The target was a HicA family toxin from a type II toxin-antitoxin system of Anaerococcus: MGNKVVKIIDKMRRQPNSISPDDAEKVLLELGFEPRTPRGSHKRFKRKSDGRWFTLVISKNPIKKYLVDEILDVVDES

The starting binder was a 114-residue nanobody, numbered sequentially along the chain, as is the target: QVQLVESGGGLVQAGGSLRLSCAASGSSSSFGAMGWYRQAPGKQRELVAAIISTGAIGYADSVKGRFTLSRDNAKNTVYLQMNSLKPEDTAVYYCNVGSRGEYWGQGTQVTVSS

Folding the sequences together gives this model.
Amino acid sequence: MGNKVVKIIDKMRRQPNSISPDDAEKVLLELGFEPRTPRGSHKRFKRKSDGRWFTLVISKNPIKKYLVDEILDVVDES
Amino acid sequence: QVQLVESGGGLVQAGGSLRLSCAASGSSSSFGAMGWYRQAPGKQRELVAAIISTGAIGYADSVKGRFTLSRDNAKNTVYLQMNSLKPEDTAVYYCNVGSRGEYWGQGTQVTVSS
Repeated sequence: MGNKVVKIIDKMRRQPNSISPDDAEKVLLELGFEPRTPRGSHKRFKRKSDGRWFTLVISKNPIKKYLVDEILDVVDES
Repeated sequence: QVQLVESGGGLVQAGGSLRLSCAASGSSSSFGAMGWYRQAPGKQRELVAAIISTGAIGYADSVKGRFTLSRDNAKNTVYLQMNSLKPEDTAVYYCNVGSRGEYWGQGTQVTVSS
């Protein structure tokens, strides 16, 4: 896991209301999620290793806290 | 209840080294994310180094190559080895622990004289 992604995860822990959609995507990619066909304000990701889906709502910047919390849950499960 | 014991700060000449320690104890099972932050007078608190729950380690660009974060899981202790210290490293260094960054130490002063 790269230095930049670790710093984004640290920011998610401390400032969960200040995370951009682009930074959230960087973390999802590092966790092994791959983007799928987008639908409007929703960007979907699938992780082949376990078949897990994640849906990122990208219409708001910063993203909603619940999405940050869900990403952190995936990180903590790893 | 989680207790954090920070140690290792002090006064050192530029080019010197210090090693900070932060020992975490208590009933929490969430010691997998640990890190060091610093705050210089008139500045905002900034990340120095963190180890996240996966075991991956990240560093601020200003300290990369000079500072090394390590962890002793048996003691729930994180260490920050600070080499090639510069006056701009002068700050209060805080330990931060928890999966959501919920526990902060009281801080230890590091002063690097030129």

The site was largely helical. At the start, the binder's framework residues Tyr37, Leu47, Asp61 and Trp104 met a charged stretch made of target Lys7, Asp10 and Arg14. In CDR2, Ile52 lay against target Met1, Val6 and Ile9, while in CDR3, Arg100 formed salt bridges with target Asp69, Asp73 and Asp76. All structures and outcomes here were computed, and none was measured.

## Step 1: T54G+A56V

T54G+A56V was expected to weaken binding. Binder Gly54 gained a backbone hydrogen bond with target Ser78, and position 56 moved from target Met1 to Val6. Binder Ile52 lost Val6 while gaining target Val75, and some packing on target Arg13 and Arg14 disappeared. The losses may have outweighed the gains, and the starting design remained the current lead.

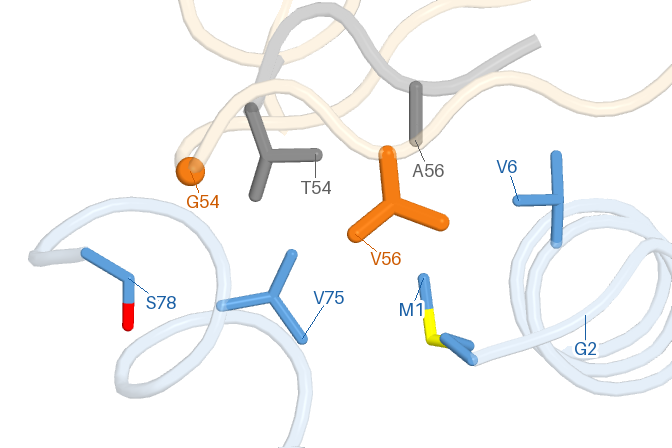
T54G+A56V near target Met1, Val6 and Ser78, with old side chains in gray, new ones in orange and target residues in blue. Throughout, dashed lines are the polar contacts of just the one model drawn; the description keeps to bonds found in a majority of the models.

## Step 2: G58L

With G58L applied, predicted binding fell sharply. Binder Gly58 had only grazed target Asn3 and Val6, and the leucine variant could not be placed reliably on the target. There may have been too little room for a side chain there.

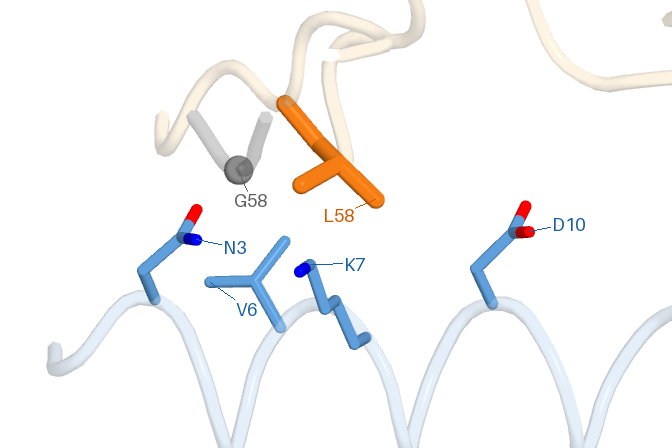
G58L with target Asn3, Val6, Lys7 and Asp10.

## Step 3: G98E

Against the target, the G98E form was predicted to perform on a par with the current lead. Binder Gly98 had hydrogen-bonded to target Arg13 through its backbone, whereas glutamate offered packing and a salt bridge. The pose shifted, and binder Tyr37 lost its hydrogen bond to target Arg14. Such exchanges may have cancelled the benefit of pairing the charges, and the mutation was not kept.

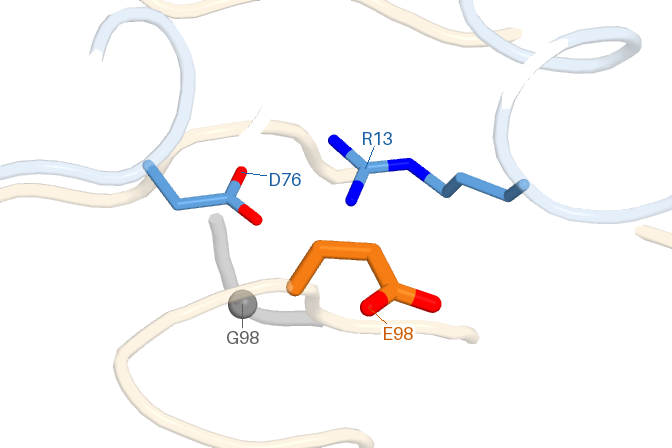
G98E with target Arg13 and Asp76, the old binder overlaid on the new pose.

## Step 4: I52M+S99K

The I52M+S99K variant was modelled as binding less strongly. Binder Met52 kept target Ile9 but exchanged Met1 and Val6 for Val75. Binder Lys99 rested against target Asp76, which serine had only brushed, without forming a salt bridge. Lost packing elsewhere on target Arg13 and Arg14 may have contributed, but neither mutation could be singled out.

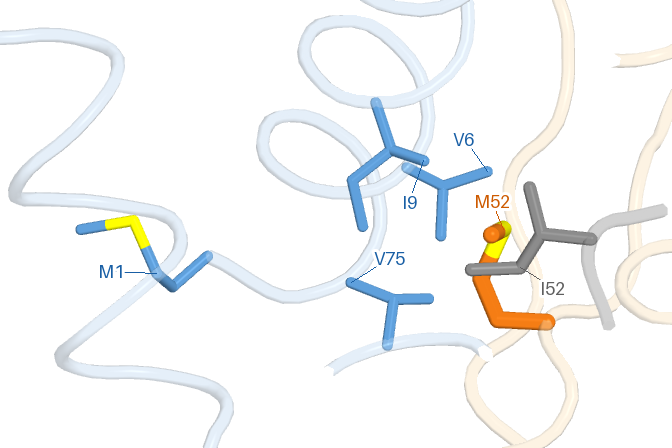
I52M with target Met1, Val6, Ile9 and Val75.

## Step 5: G98A

The change was G98A, and its predicted effect was a tighter hold. Binder Ala98 gave up the backbone hydrogen bond to target Arg13 and made little contact itself. The binder repositioned, bringing its Ser30 and Ser53 to target Ser78 and its Thr54 into a hydrogen bond with target Glu30. The benefit therefore seemed indirect, perhaps from a small side chain restricting the loop's shape. This variant became the current lead.

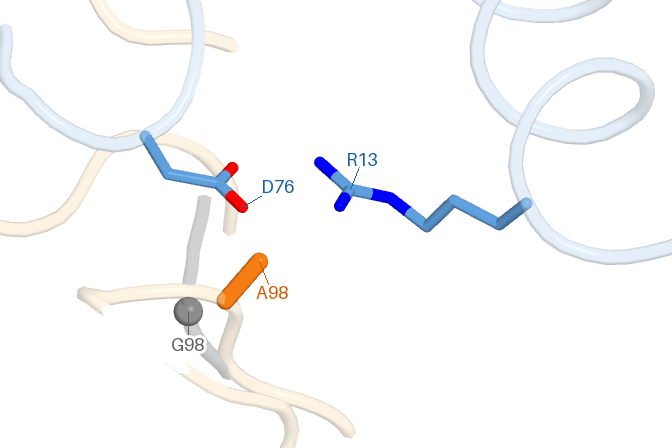
G98A with target Arg13 and Asp76, the old binder overlaid on the new pose.

## Step 6: G32A+I52D

Once G32A+I52D was introduced, the nanobody became a far weaker binder in the prediction, with no dependable bound arrangement. Binder Gly32 had skimmed the target's C-terminal end, and Ile52 had packed against target Val6 and Ile9. Burying a carboxylate on such a hydrophobic patch is usually costly, although the alanine could also have contributed.

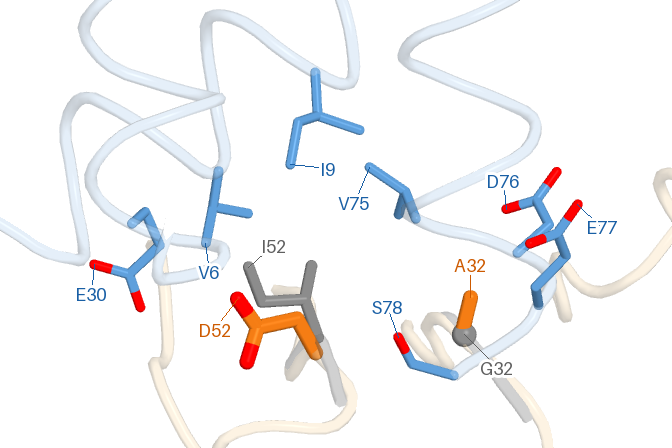
G32A+I52D overlaid on the earlier pose, with target Val6, Ile9, Val75 and Asp76.

## Step 7: G58I+E102W

G58I+E102W was expected to weaken binding greatly, and no trustworthy complex emerged. Tryptophan removed the charge with which binder Glu102 had paired with target Arg14. Isoleucine added bulk near target Asn3 and Val6, possibly repeating the problem seen with G58L.

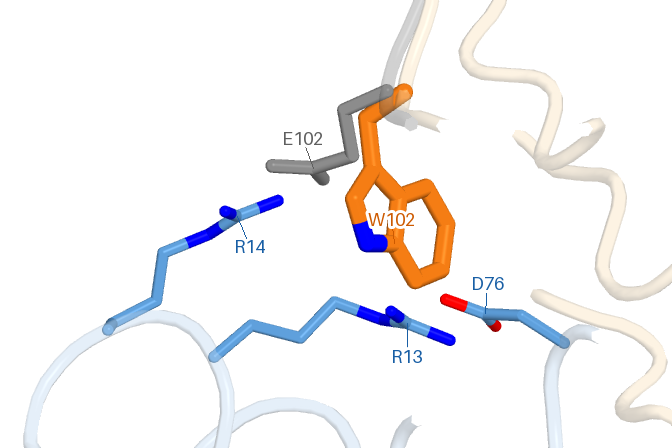
E102W overlaid on the earlier pose, with target Arg13, Arg14 and Asp76.

## Step 8: A33N+G101N

When A33N+G101N was applied, predicted binding strengthened. Binder Ala33 had scarcely reached target Arg13, whereas Asn33 hydrogen-bonded to the backbone of target Val75. Carbonyls near the end of a helix are often free to accept an amide's hydrogen bond. Binder position 101 had no lasting contact before or after, but an indirect role could not be excluded. Both mutations were carried forward.

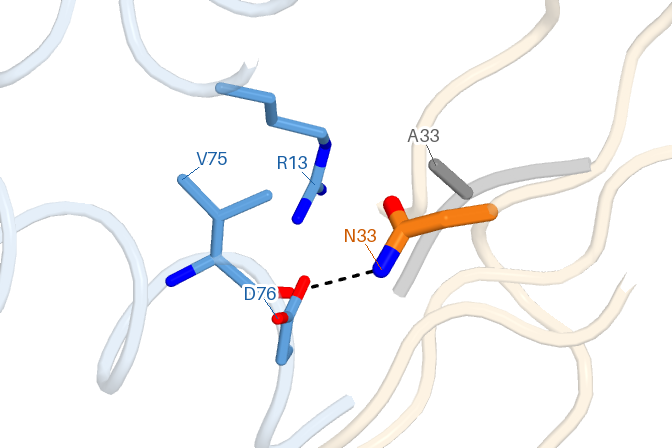
A33N with target Arg13, Val75 and Asp76.

## Step 9: S30T

The S30T form performed about as well as the current lead in the prediction and was not adopted. Binder Thr30 lost serine's hydrogen bond to the backbone of target Ser78, and binder Ser53 lost its bond to that residue too. These bonds to the target's last residue seemingly mattered little.

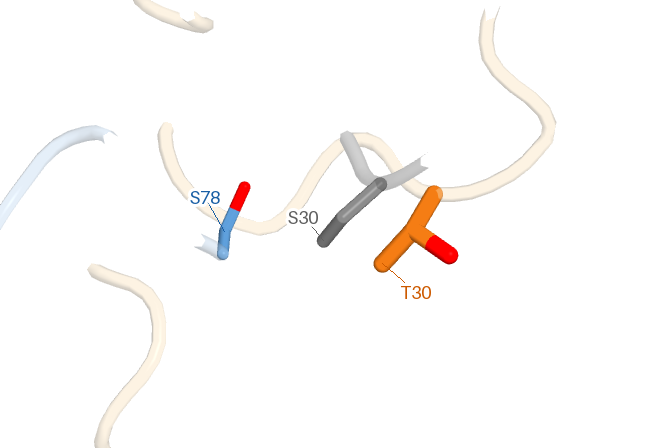
S30T with target Ser78.

## Step 10: F31Y+G32D

The F31Y+G32D variant was predicted to bind about as strongly as the current lead, which stayed in place. Binder position 31 lost its faint contact with target Ser78, while Asp32 settled against that residue. Binder Ser30 and Ser53 lost their hydrogen bonds to it, but Ser53 found the backbone of target Val75, in an apparently even trade.

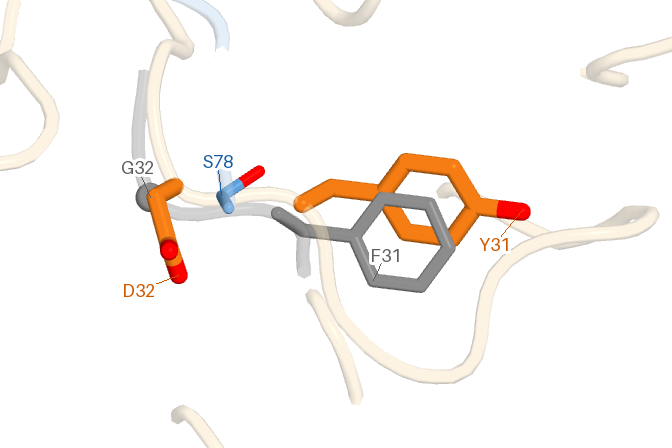
F31Y+G32D with target Ser78.

## Step 11: S53H+T54H

The change was S53H+T54H, and the computed hold was looser. Binder position 53 switched its hydrogen bond from target Ser78 to the backbone of Val75, and His54 preserved threonine's contacts with target Glu30. Binder Ile52 lost target Val6, so the larger rings may have disturbed the neighboring hydrophobic fit.

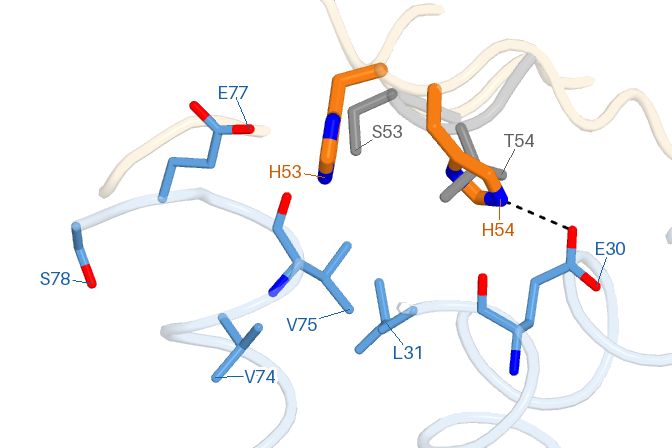
S53H+T54H with target Glu30, Val75 and Ser78.

## Step 12: A50I+I52V

Once A50I+I52V was introduced, predicted binding became far weaker. Binder Ala50 had lightly touched target Val6, whereas Ile50 pressed against target Asp10. Binder Val52 retained target Val6 and Ile9, but the pose moved and binder Tyr37 lost its packing on Asp10. Hydrophobic bulk beside that carboxylate was a plausible cause, though it was not tested alone.

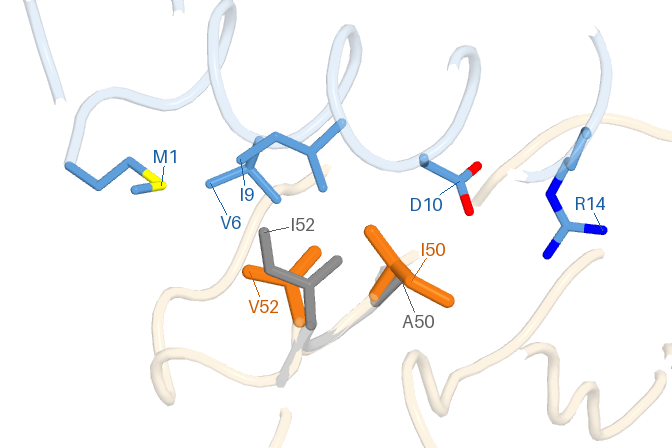
A50I+I52V with target Val6, Ile9 and Asp10, the old binder overlaid on the new pose.

## Step 13: S99E+E102M

S99E+E102M was expected to reduce binding. Binder Met102 still lay against target Arg13 but could not keep glutamate's salt bridge to Arg14, which also lost contact with binder Tyr37. Binder Glu99 made no stable contact where serine had brushed target Asp76, perhaps because the two acids repelled each other.

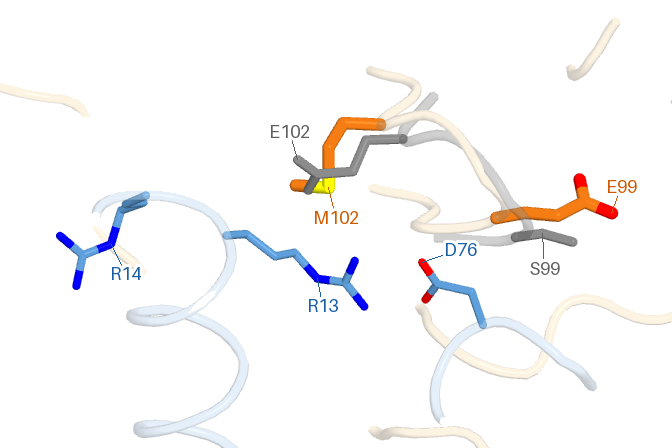
S99E+E102M with target Arg13, Arg14 and Asp76.

## Step 14: N33W+T54S

With N33W+T54S applied, the modelled grip on the target strengthened. Binder Trp33 replaced a single hydrogen bond with packing across target Val6, Ile9 and Val75, a hydrophobic surface suited to a broad indole ring. Binder Ser54 kept threonine's contacts with target Glu30.

Nearby, binder Gly32 gained a backbone-to-backbone hydrogen bond with target Asp76, and binder Tyr37 switched from target Arg14 to Arg13. Better hydrophobic coverage was a reasonable explanation, but the result belonged to the pair, and both mutations entered the current lead.

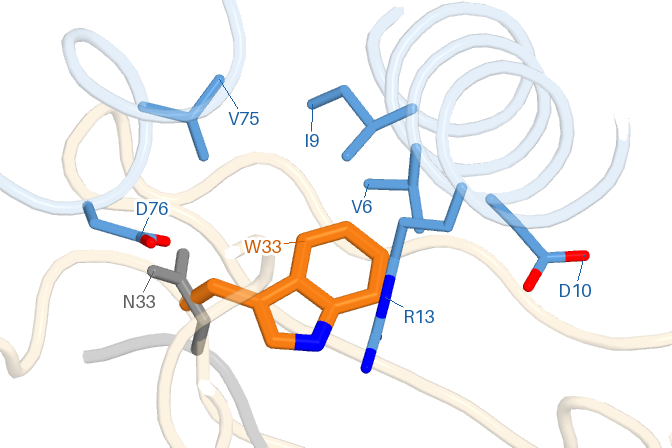
N33W with target Val6, Ile9, Arg13 and Val75.

## Step 15: A56P+G58K

Against the target, the A56P+G58K form was predicted to perform far worse than the current lead, and its placement was uncertain. Binder Ala56 had rested on target Gly2 and Glu30, and proline may have distorted that loop. Lysine, like leucine and isoleucine before it, may not have fitted where binder Gly58 approached target Asn3 and Val6.

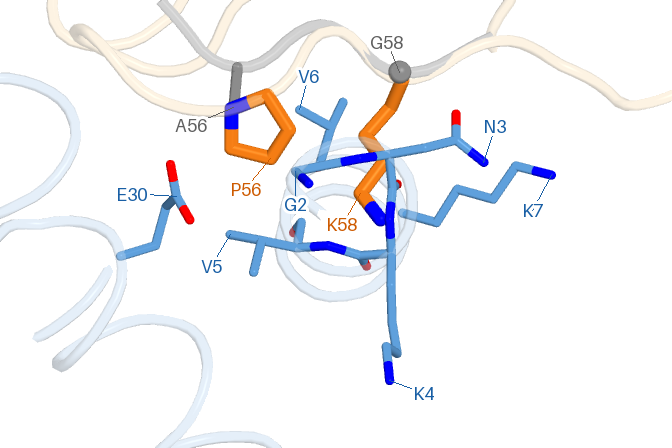
A56P+G58K overlaid on the earlier pose, with target Gly2, Asn3, Val6 and Glu30.

## Step 16: S29P+G32A

The S29P+G32A variant was computed to bind less strongly. Binder position 29 had no persistent contact in either form. Binder Ala32 touched target Asp76 but lost glycine's backbone hydrogen bond to it. That loss could explain the result, although proline might also have reshaped CDR1.

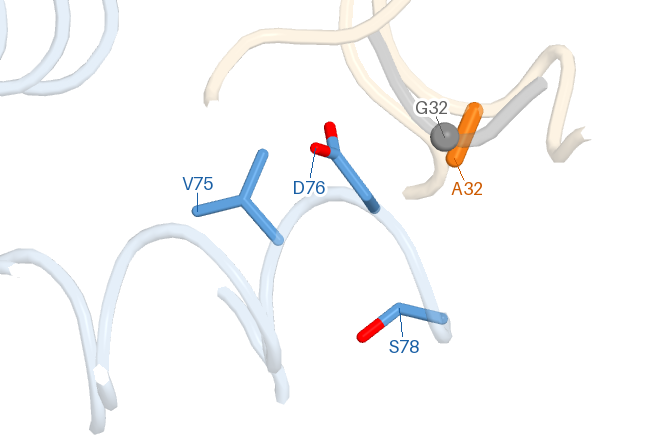
G32A with target Val75, Asp76 and Ser78.

## Step 17: G32K

The change was G32K, and the predicted hold was much looser. Binder Lys32 lay along target Asp76, Glu77 and Ser78, with no salt bridge and without the backbone hydrogen bond. Binder Trp33 slipped off target Val75, and binder Tyr37 returned from target Arg13 to Arg14. Aspartate had been tolerated here in step 10, so the preference for glycine probably arose with the later backbone bond.

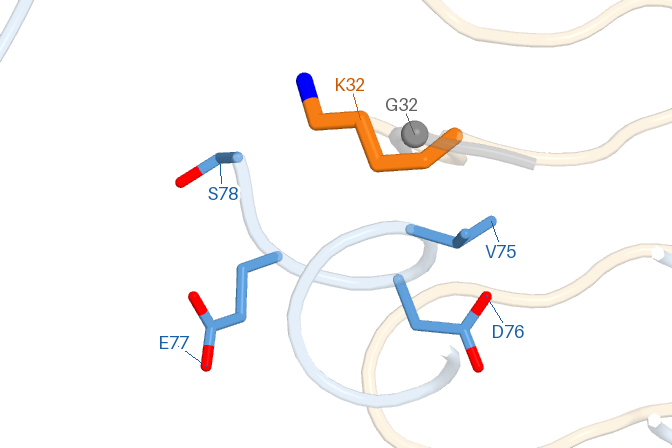
G32K with target Val75, Asp76, Glu77 and Ser78.

## Step 18: I57W

Once I57W was introduced, the nanobody was modelled as a much weaker binder. Its Ile57 had only skirted the target's N-terminal end, whereas Trp57 reached target Met1 and made a backbone hydrogen bond with Asn3. Packing was lost between binder Ala56 and target Gly2, and between binder Tyr37 and target Arg13. These changes did not readily explain so large a drop.

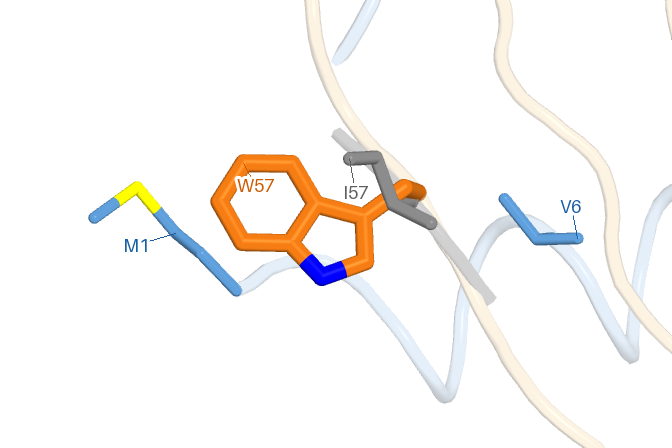
I57W with target Met1 and Val6.

## Step 19: G32P

G32P was expected to weaken binding. Binder Pro32 contacted target Asp76 and Ser78 but lost glycine's backbone hydrogen bond, although binder Arg100 gained one with Asp76. As with G32K, binder Trp33 left target Val75 and binder Tyr37 left target Arg13, suggesting again that glycine supported this arrangement.

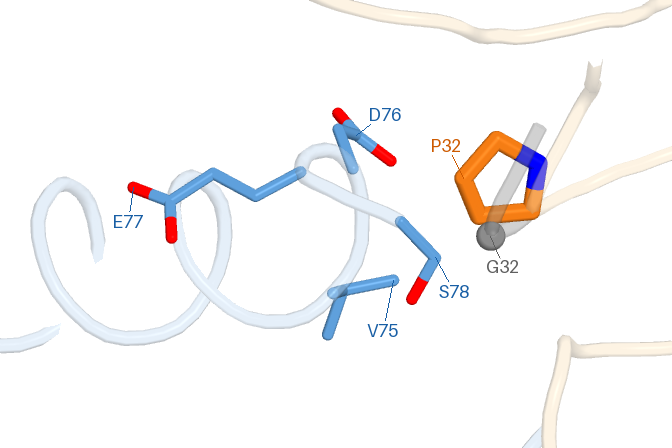
G32P with target Val75, Asp76, Glu77 and Ser78.

The best design came from step 14. It carried A33W+T54S+G98A+G101N relative to the start and was predicted to bind far better.

Its sequence was: QVQLVESGGGLVQAGGSLRLSCAASGSSSSFGWMGWYRQAPGKQRELVAAIISSGAIGYADSVKGRFTLSRDNAKNTVYLQMNSLKPEDTAVYYCNVASRNEYWGQGTQVTVSS

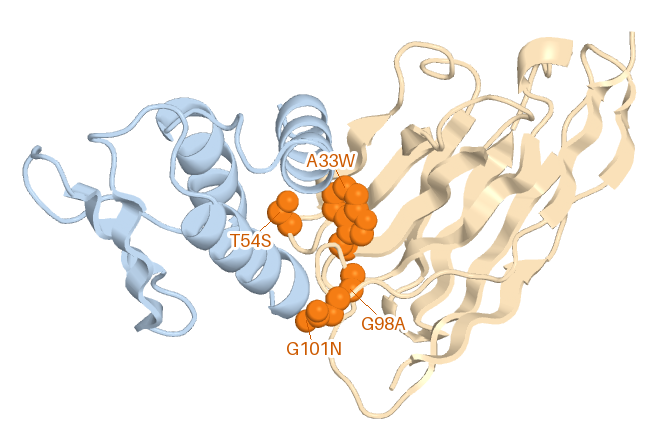
The whole final complex, with the target in pale blue, the binder in pale orange and side chains that differ from the start as orange spheres.

Overall, the predictions favored hydrophobic cover for target Val6, Ile9 and Val75, supplied by a large aromatic at binder position 33 beside Ile52. Around it they favored matched polar groups: binder Tyr37 on target Asp10 and Arg13, binder Asp61 on target Lys7, and binder Arg100 on target Asp69 and Asp73. Small hydroxyl side chains suited binder position 54, facing target Glu30, and position 99, facing target Arg13, Leu72 and Asp76.

They also favored alanine at binder position 98, glycine at 58 and, once its backbone bonded to target Asp76, glycine at 32. They disfavored tryptophan at 57 and long or branched side chains at 58. Replacing binder Ile52, Ser99 or Glu102, or adding bulk at 50, 53 and 54, also accompanied weaker predicted binding, though only in paired mutations, which makes those cautions less certain.